A tryptophan on a helix, with an isoleucine on one side and a lysine on the other, was the landmark of this site on the putative pre-16S rRNA nuclease of Enterobacterales. Its partner was a helical minibinder of 87 residues.

Target sequence: MMVIAFDFGIKNIGVAVGEKILKKGKALSKLTAYNGHPNWNDIKCLLNIWKPNYIVVGLPLNMDGTRQKITKKAEKFANLLKYKFNTSVQLHDERLSTKEARSLIFNQHGFKALKKDKIHSTAAVVILESWFNQTYCN

Starting binder sequence: SAEEMLQRLFDVSFKVDDVAQQLGALAVKLAERILKAMEEIRRIIEEAEKRGGYTEEDKRKLKKAMKEAEELIAEVEEKIEEVEARN

This is the structural model for those sequences.
């Protein structure tokens, strides 16, 4: 299953793509946003290239689980993705990744230089690989 | 292994993405072929895991799919090399 993850932000949206069987993601070039509003044509092109079966959007929460100002905008972004592209979209609590998993992912990517335009998508890889490694029934 | 081939297909899809502007319309066609090959291998793996093992039919399908994937990877890498040699 091909999956795209987004790290939503007001100015930048990080992007990663991965294959669920492999449980590995790779960073793609970030998307520029203006006050949380991306260029939806850029997203359409991205989805036409990778044809993901599933989309994950990071849910930005404080460590105590309380909402941030950006949380509502991230939820709206996820809903718009679902509406505009008729694709399965899940919000993923970014606190669910373990400290060790984040360190391993950072070390793998941090030791090898990513292309400059892809370095801003490291958090999206963390989100995606966290989502791949969560426990499932079956 | 099937997962190793799936990884190779995934990696080559990134190589196509890296030079997509230089490939032009061919980039879209190559990407579609790569994703289709991944889907075929993925389907075989998932059906076998759901069943708890590979049947002889599964093994034959997988062997054929992996051979076609190998040929596709070679074709894609050749096209990328041609484009990169021009520049």
């Amino acid at each position: 299953m091909m999956v795209i993850a987004f790290d939503f932000g007001i100015k930048n949206i990080g992007v990663a793509v991965g294959e669920k069987i492999l449980k590995k993601g790779k960073a793609l070039s970030k998307l520029t946003a203006y006050n949380g509003h991306p260029n939806w044509n850029d997203i359409k092109c991205l989805l036409n290239i990778w044809k993901p079966n599933y989309i994950v959007v990071g849910l930005p929460l404080n460590m105590d689980g309380t909402r941030q100002k950006i949380t509502k905008k991230a939820e709206k972004f996820a809903n718009l993705l679902k509406y505009k592209f008729n694709t399965s979209v899940q919000l993923h609590d970014e606190r669910l990744s373990t400290k060790e998993a984040r360190s391993l992912i950072f070390n793998q990517h941090g030791f090898k230089a990513l292309k400059k335009d892809k370095i801003h998508s490291t958090a999206a890889v963390v989100i995606l690989e966290s989502w791949f490694n969560q426990t499932y029934c079956n | 292994s099937a997962e190793e081939m799936l990884q190779r297909l995934f990696d080559v899809s990134f190589k196509v993405d890296d030079v997509a502007q230089q490939l032009g319309a061919l980039a879209v066609k190559l990407a579609e072929r790569i994703l289709k090959a991944m889907e075929e291998i993925r389907r075989i793996i998932e059906e076998a895991e759901k069943r708890g093992g590979y049947t002889e039919e599964d093994k034959r399908k997988l062997k054929k799919a992996m051979k076609e994937a190998e040929e596709l990877i070679a074709e894609v890498e050749e096209k990328i090399e041609e484009v990169e040699a021009r520049n």

All structures were predicted, and every outcome was computed from them rather than measured.

At the start, the binder's first helix lay against target Trp50 and reached target Ile21 and Leu22 near its amino end. The second helix met target Lys51, Met2 and Glu19, among others. Each variant was made by substitution in the running best binder.

## Variant 1: Asp17His

Binder Asp17, on the first helix, rested against target Trp50. With histidine there, the modelled interface improved, and the variant became the running best. His17 hydrogen-bonded to the tryptophan and packed against both it and target Leu28, so a polar ring probably suited this surface better than a carboxylate.

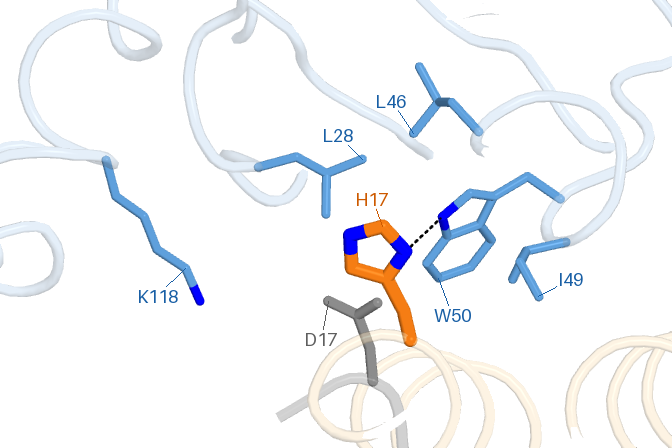
Asp17His, with the old side chain in gray, the new in orange, and target residues including Leu28 and Trp50 in blue. The close-ups each come from a single predicted structure, whose polar contacts are dashed; the description keeps to bonds found in a majority of the models.

## Variant 2: Phe10Tyr + Ser13Asp

Binder Phe10 spanned target Met2, Val17, Gly18, Leu22, Lys26 and Trp50, while binder Ser13 touched the tryptophan. Tyrosine and aspartate brought a large predicted loss, and the binder could not be placed reliably. Burying a hydroxyl or a charge on this largely nonpolar surface may have been costly.

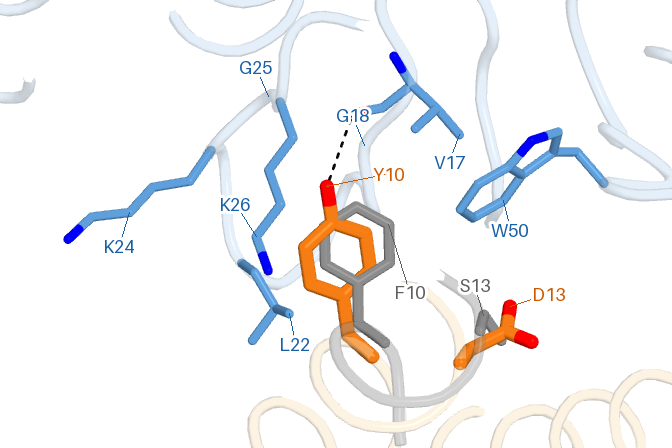
Phe10Tyr + Ser13Asp, with target Val17, Leu22, Lys26 and Trp50.

## Variant 3: Ala27Trp

Tryptophan replaced Ala27, a second-helix residue that grazed target Ile49. Predicted affinity decreased sharply. The new ring found no lasting partner, and binder Phe10, Ala31 and Leu35 lost contact with target Trp50, Ile49 and Lys51, respectively. Its bulk probably disturbed the seating of the helices.

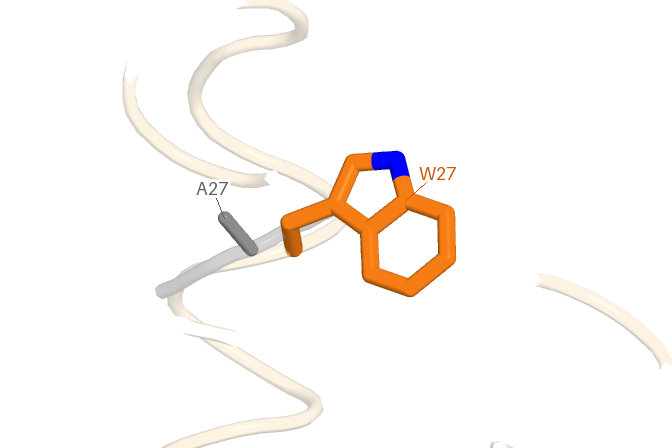
Ala27Trp, with the old binder laid onto the new pose and no target residue near enough to draw.

## Variant 4: Phe10Ile + Phe14Leu

Two first-helix rings became aliphatic: Phe10, with its broad footprint, and Phe14, which touched target Val17, Lys26, Leu28 and Trp50. The variant outperformed the running best in silico and replaced it. Ile10 retained only target Trp50, while Leu14 retained Lys26 and Trp50. These reduced contacts did not explain the gain, and neither substitution was tested alone.

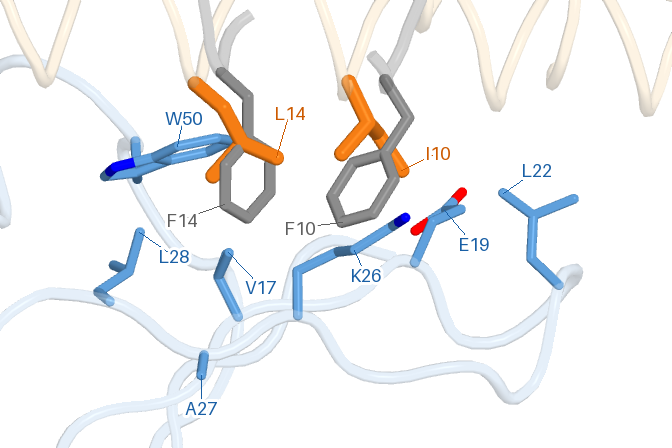
Phe10Ile + Phe14Leu, with target Val17, Lys26, Leu28 and Trp50.

## Variant 5: Leu6Tyr + Asp18Thr

On the first helix, Leu6 lay against target Leu22, and Asp18 formed a salt bridge with target Lys118. When they became tyrosine and threonine, the modelled interface deteriorated severely, leaving no trustworthy pose. Crowding by the ring, removal of the charge, or both could have been responsible.

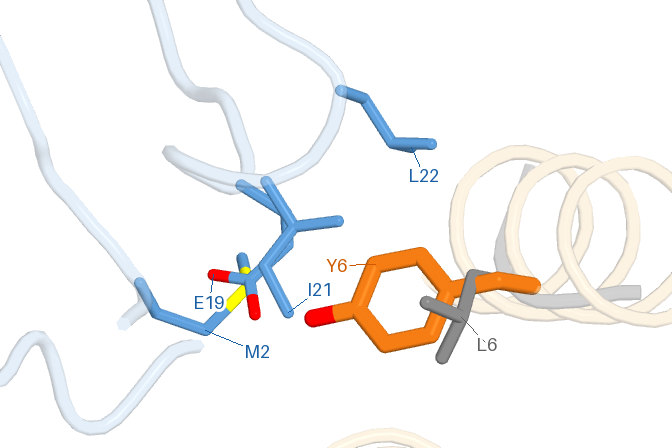
Leu6Tyr laid onto the earlier design's pose, with target Met2, Glu19, Ile21 and Leu22.

## Variant 6: Arg42Ser

Arg42, on the second helix, paired with target Glu19 and leaned on target Ile21. Shortening it to serine left predicted affinity about level, and the running best stood. Ser42 scarcely reached the target, but binder Leu6 and Ile45 gained contact with Ile21, perhaps offsetting the lost salt bridge.

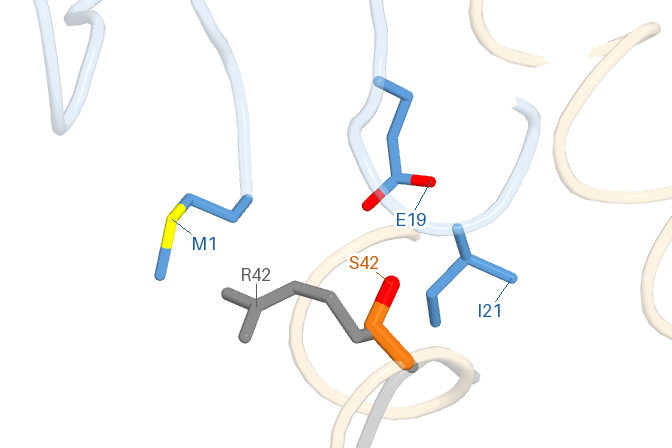
Arg42Ser, with target Met1, Glu19 and Ile21.

## Variant 7: His17Asp + Ala31Val

Binder His17, hydrogen-bonded to target Trp50, reverted to aspartate, while Ala31, set against target Ile49 from the second helix, grew to valine. A large predicted loss followed, with no dependable placement of the binder. The reversion probably contributed, given variant 1, and the branched valine may also have crowded the isoleucine.

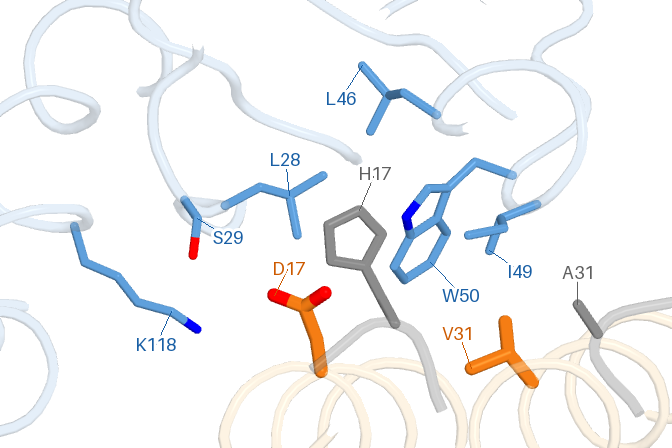
His17Asp + Ala31Val, with target Leu28, Ile49 and Trp50.

## Variant 8: Ile10Arg

Arginine took the place of binder Ile10, which touched target Trp50. The variant underperformed badly in silico. The binder shifted, Arg10 settled against target Lys51 and Asn53, and the salt bridges to target Lys26 and Lys118 disappeared. A long cation apparently could not be accommodated where isoleucine and phenylalanine had fitted.

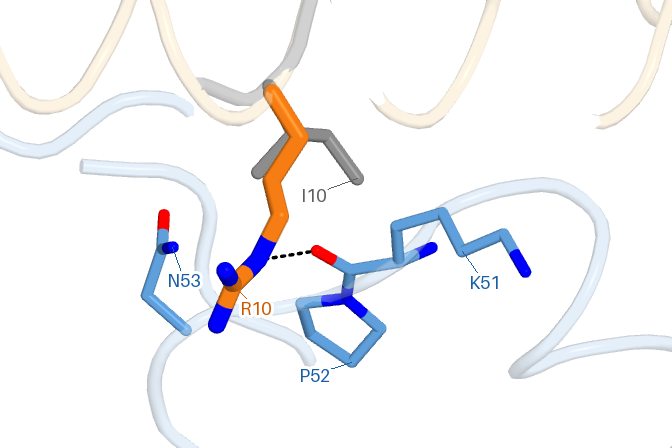
Ile10Arg, with the old binder laid onto the new pose beside target Lys51, Pro52 and Asn53.

## Variant 9: Ala20Gly

Ala20, on the first helix, only brushed target Ile49. Removing its methyl group decreased predicted affinity. Gly20 made no persistent contact and nothing else changed at the interface, so the cost may have reflected glycine's weaker preference for a helix.

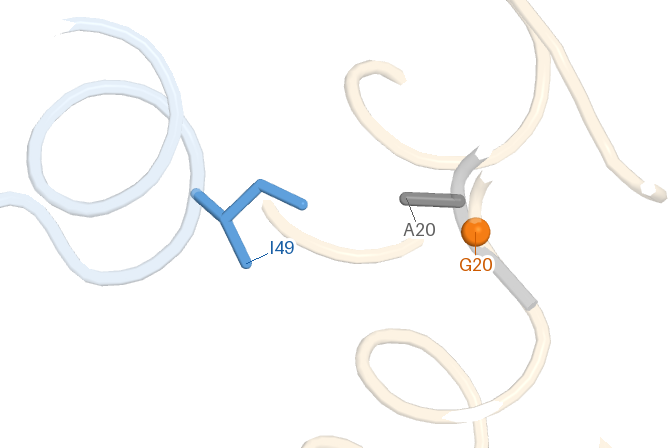
Ala20Gly, with target Ile49.

## Variant 10: Leu35Lys

Leu35, on the second helix, packed against target Trp50 and Lys51. With lysine in its place, the modelled interface deteriorated. Lys35 hydrogen-bonded to the backbone of target Lys51, and binder Glu32 also met that residue, but position 35 no longer touched the tryptophan. The polar bond seemed a poor exchange for leucine's nonpolar packing.

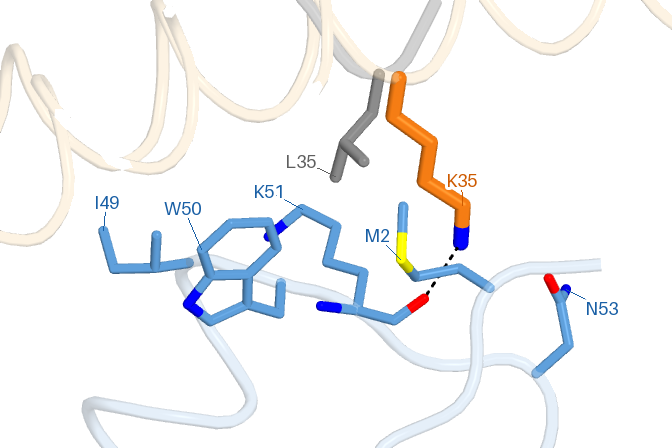
Leu35Lys, with target Met2, Trp50 and Lys51.

## Variant 11: Arg42Ser + Lys50Arg

Serine again replaced Arg42, the partner of target Glu19 and Ile21, while binder Lys50, which had no regular target contact, became arginine. The variant roughly matched the running best in silico and was not kept. Arg50 stayed uninvolved, binder Leu6 and Ile45 again met target Ile21, and binder Ile10 reached target Glu19. The salt bridge once more appeared dispensable.

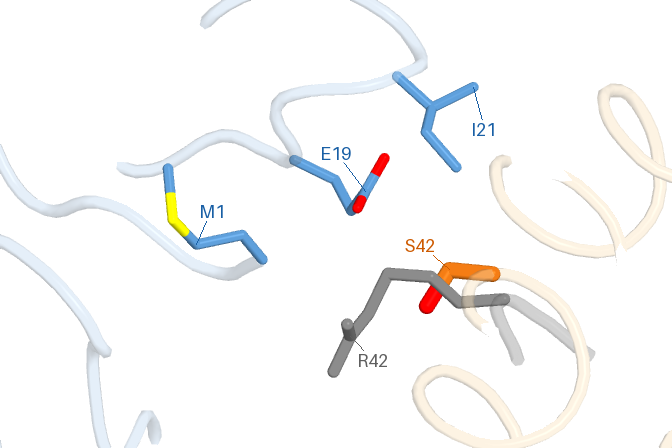
Arg42Ser, shown beside target Met1, Glu19 and Ile21.

## Variant 12: Glu3Met + Ser13Met

Two polar residues of the first helix became methionine: Glu3, next to target Leu22, and Ser13, next to target Trp50. Predicted affinity increased, making this the running best. Both positions kept their partners, with Met3 adding target Ile21 and Met13 adding target Ile49. Flexible nonpolar chains plausibly covered these hydrophobic patches better, although their separate shares were unknown.

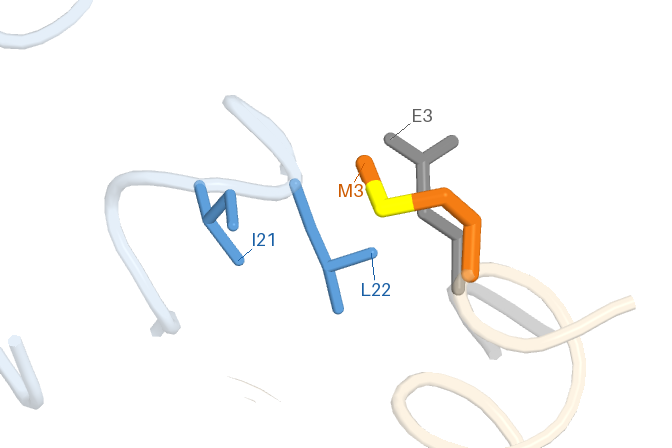
Glu3Met, with target Ile21 and Leu22.

## Variant 13: Met13Tyr + Arg42Asn

Binder Met13 covered target Ile49 and Trp50, and binder Arg42 bridged to target Glu19. Exchanging them for tyrosine and asparagine produced a large predicted loss and no credible pose. Since serine had been tolerated at position 42, the rigid tyrosine was the likelier cause, though it was not tested alone.

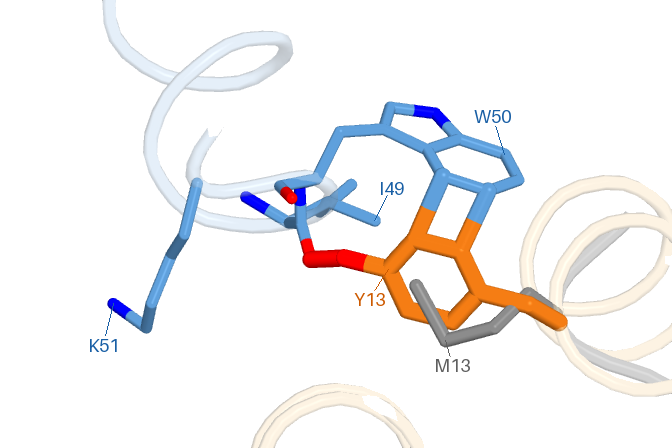
Met13Tyr, with target Ile49, Trp50 and Lys51.

## Variant 14: Asp11Glu + Met38Gln

Binder Asp11, by now only skimming target Lys26, became glutamate, and Met38, which met target Met2 and Glu19 from the second helix, became glutamine. The modelled interface held steady, and the pair was not adopted. Glu11 formed a salt bridge with the lysine while Gln38 largely withdrew from its partners, changes that may have cancelled.

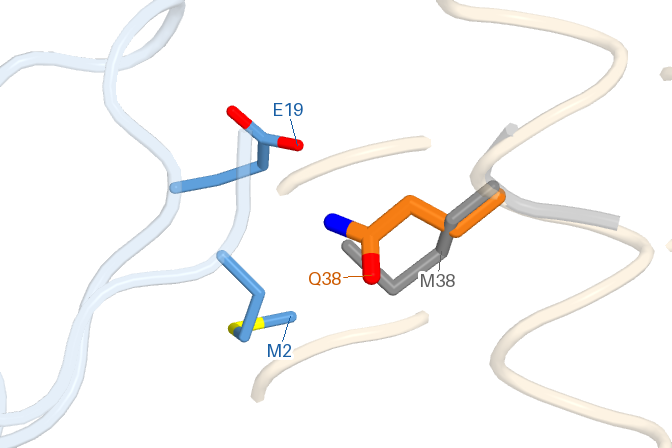
Met38Gln, with target Met2 and Glu19.

## Variant 15: Glu4Asp

Glu4, early in the first helix, had no consistent contact with the target. Aspartate brought neither a predicted gain nor a loss, so the running best remained. It kept the charge and likewise stayed out of the interface, which probably explained the result.

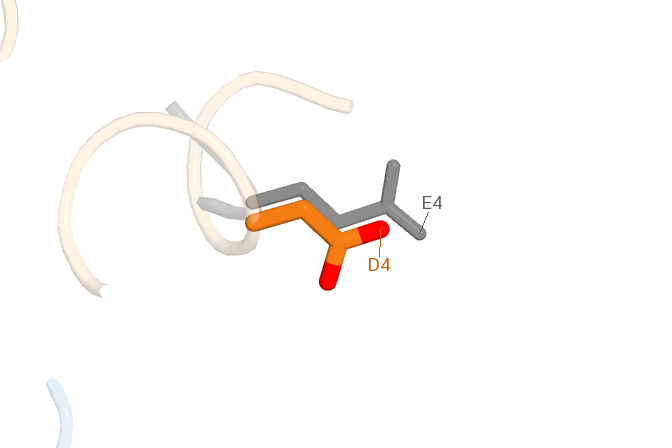
Glu4Asp, with no target residue near enough to draw.

## Variant 16: Met13Arg + Asp18Asn

Arginine replaced Met13 over target Ile49 and Trp50, and asparagine replaced Asp18 opposite target Lys118. Predicted affinity decreased steeply. Arg13 touched the tryptophan and hydrogen-bonded to the backbone of target Ile49 and Trp50, but the Lys118 salt bridge vanished, binder His17 left target Leu28, and binder Met38 lost its packing. Either change of charge might have unsettled the fit.

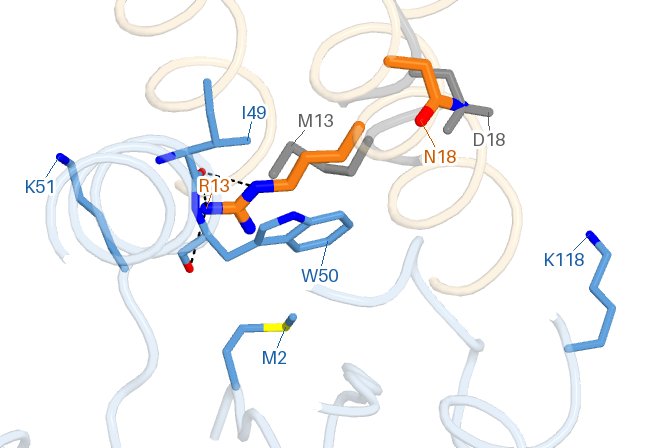
Met13Arg + Asp18Asn, with target Ile49, Trp50 and Lys118.

## Variant 17: Met38His

Binder Met38, against target Met2 and Glu19, became histidine. The variant performed about equally in silico and was set aside. His38 retained only Glu19, while binder Leu6, Arg42 and Glu46 picked up target Ile21. Together with the glutamine variant, this suggested a permissive position.

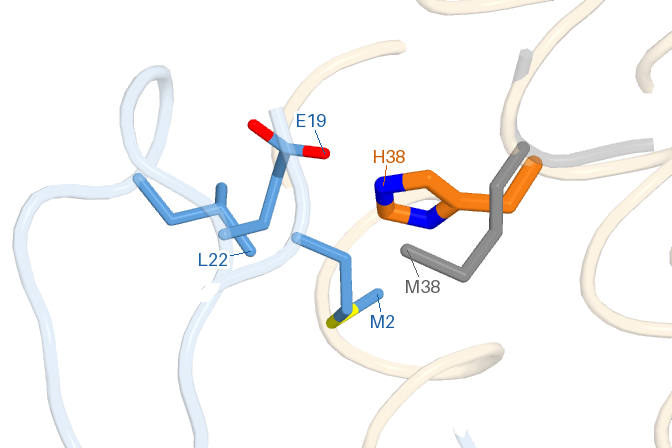
Met38His, with target Met2, Glu19 and Leu22.

## Variant 18: Met3Glu + Ile10Phe

Two binder positions reverted to their starting residues: Met3, which covered target Ile21 and Leu22, and Ile10, by then in only glancing contact with target Glu19, Leu22, Lys26 and Trp50. Predicted affinity was essentially unchanged, and the running best stood. Glu3 kept target Ile21, and Phe10 regained its broad footprint. Either the two effects balanced, or positions 13 and 14 had mattered more in the earlier paired gains.

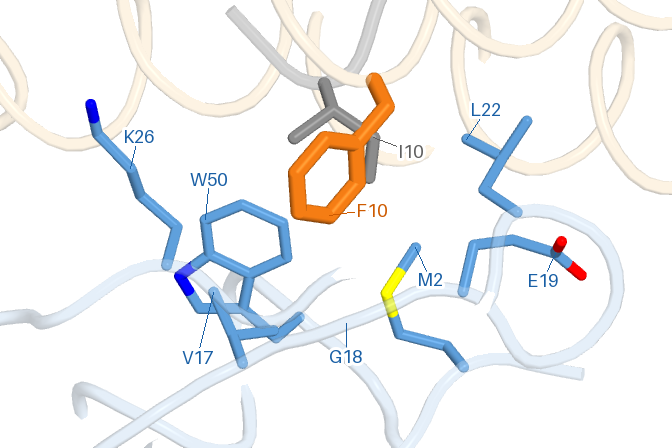
Ile10Phe, with target Met2, Val17, Leu22, Lys26 and Trp50.

## What the predictions favored

The best design overall was variant 12, which carried Glu3Met + Phe10Ile + Ser13Met + Phe14Leu + Asp17His. It far outperformed the start in silico, and its interface was predicted with confidence.

Final binder sequence: SAMEMLQRLIDVMLKVHDVAQQLGALAVKLAERILKAMEEIRRIIEEAEKRGGYTEEDKRKLKKAMKEAEELIAEVEEKIEEVEARN

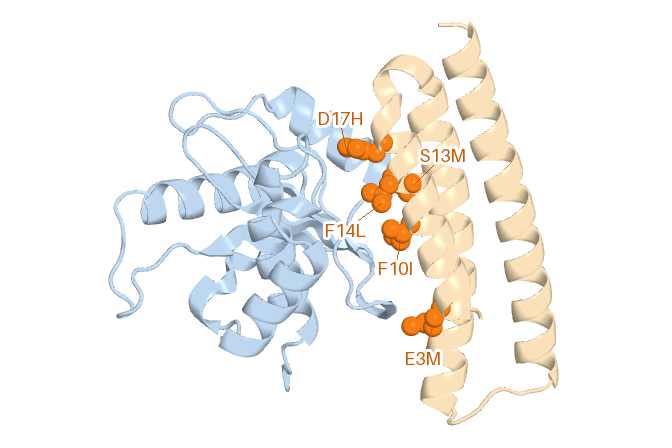
The final complex, with the target in pale blue, the binder in pale orange, and side chains that differ from the start as orange spheres.

The predictions favored a binder that surrounded target Trp50 with a hydrogen-bonding histidine at position 17 and nonaromatic, nonpolar side chains at 13 and 14. Of these, only the histidine's benefit was isolated. Binder position 10 accepted isoleucine or phenylalanine, and position 35 did better with leucine than lysine. A second patch, target Ile21 and Leu22, was covered by binder Met3, Leu6, Gln7 and Ile45.

Salt bridges joined binder Asp18, Glu32 and Arg42 to target Lys118, Lys51 and Glu19, respectively. The last could be given up at little predicted cost, whereas both variants lacking Asp18 fared far worse, each alongside another substitution.

The predictions disfavored arginine at binder position 10, tryptophan at 27 and glycine at 20. Paired substitutions also cast suspicion on charged or aromatic residues at 13, tyrosine at 6 or 10, and valine at 31. Overall, they favored moderately sized, uncharged side chains around the target's tryptophan, with small alanines retained beside its neighboring isoleucine.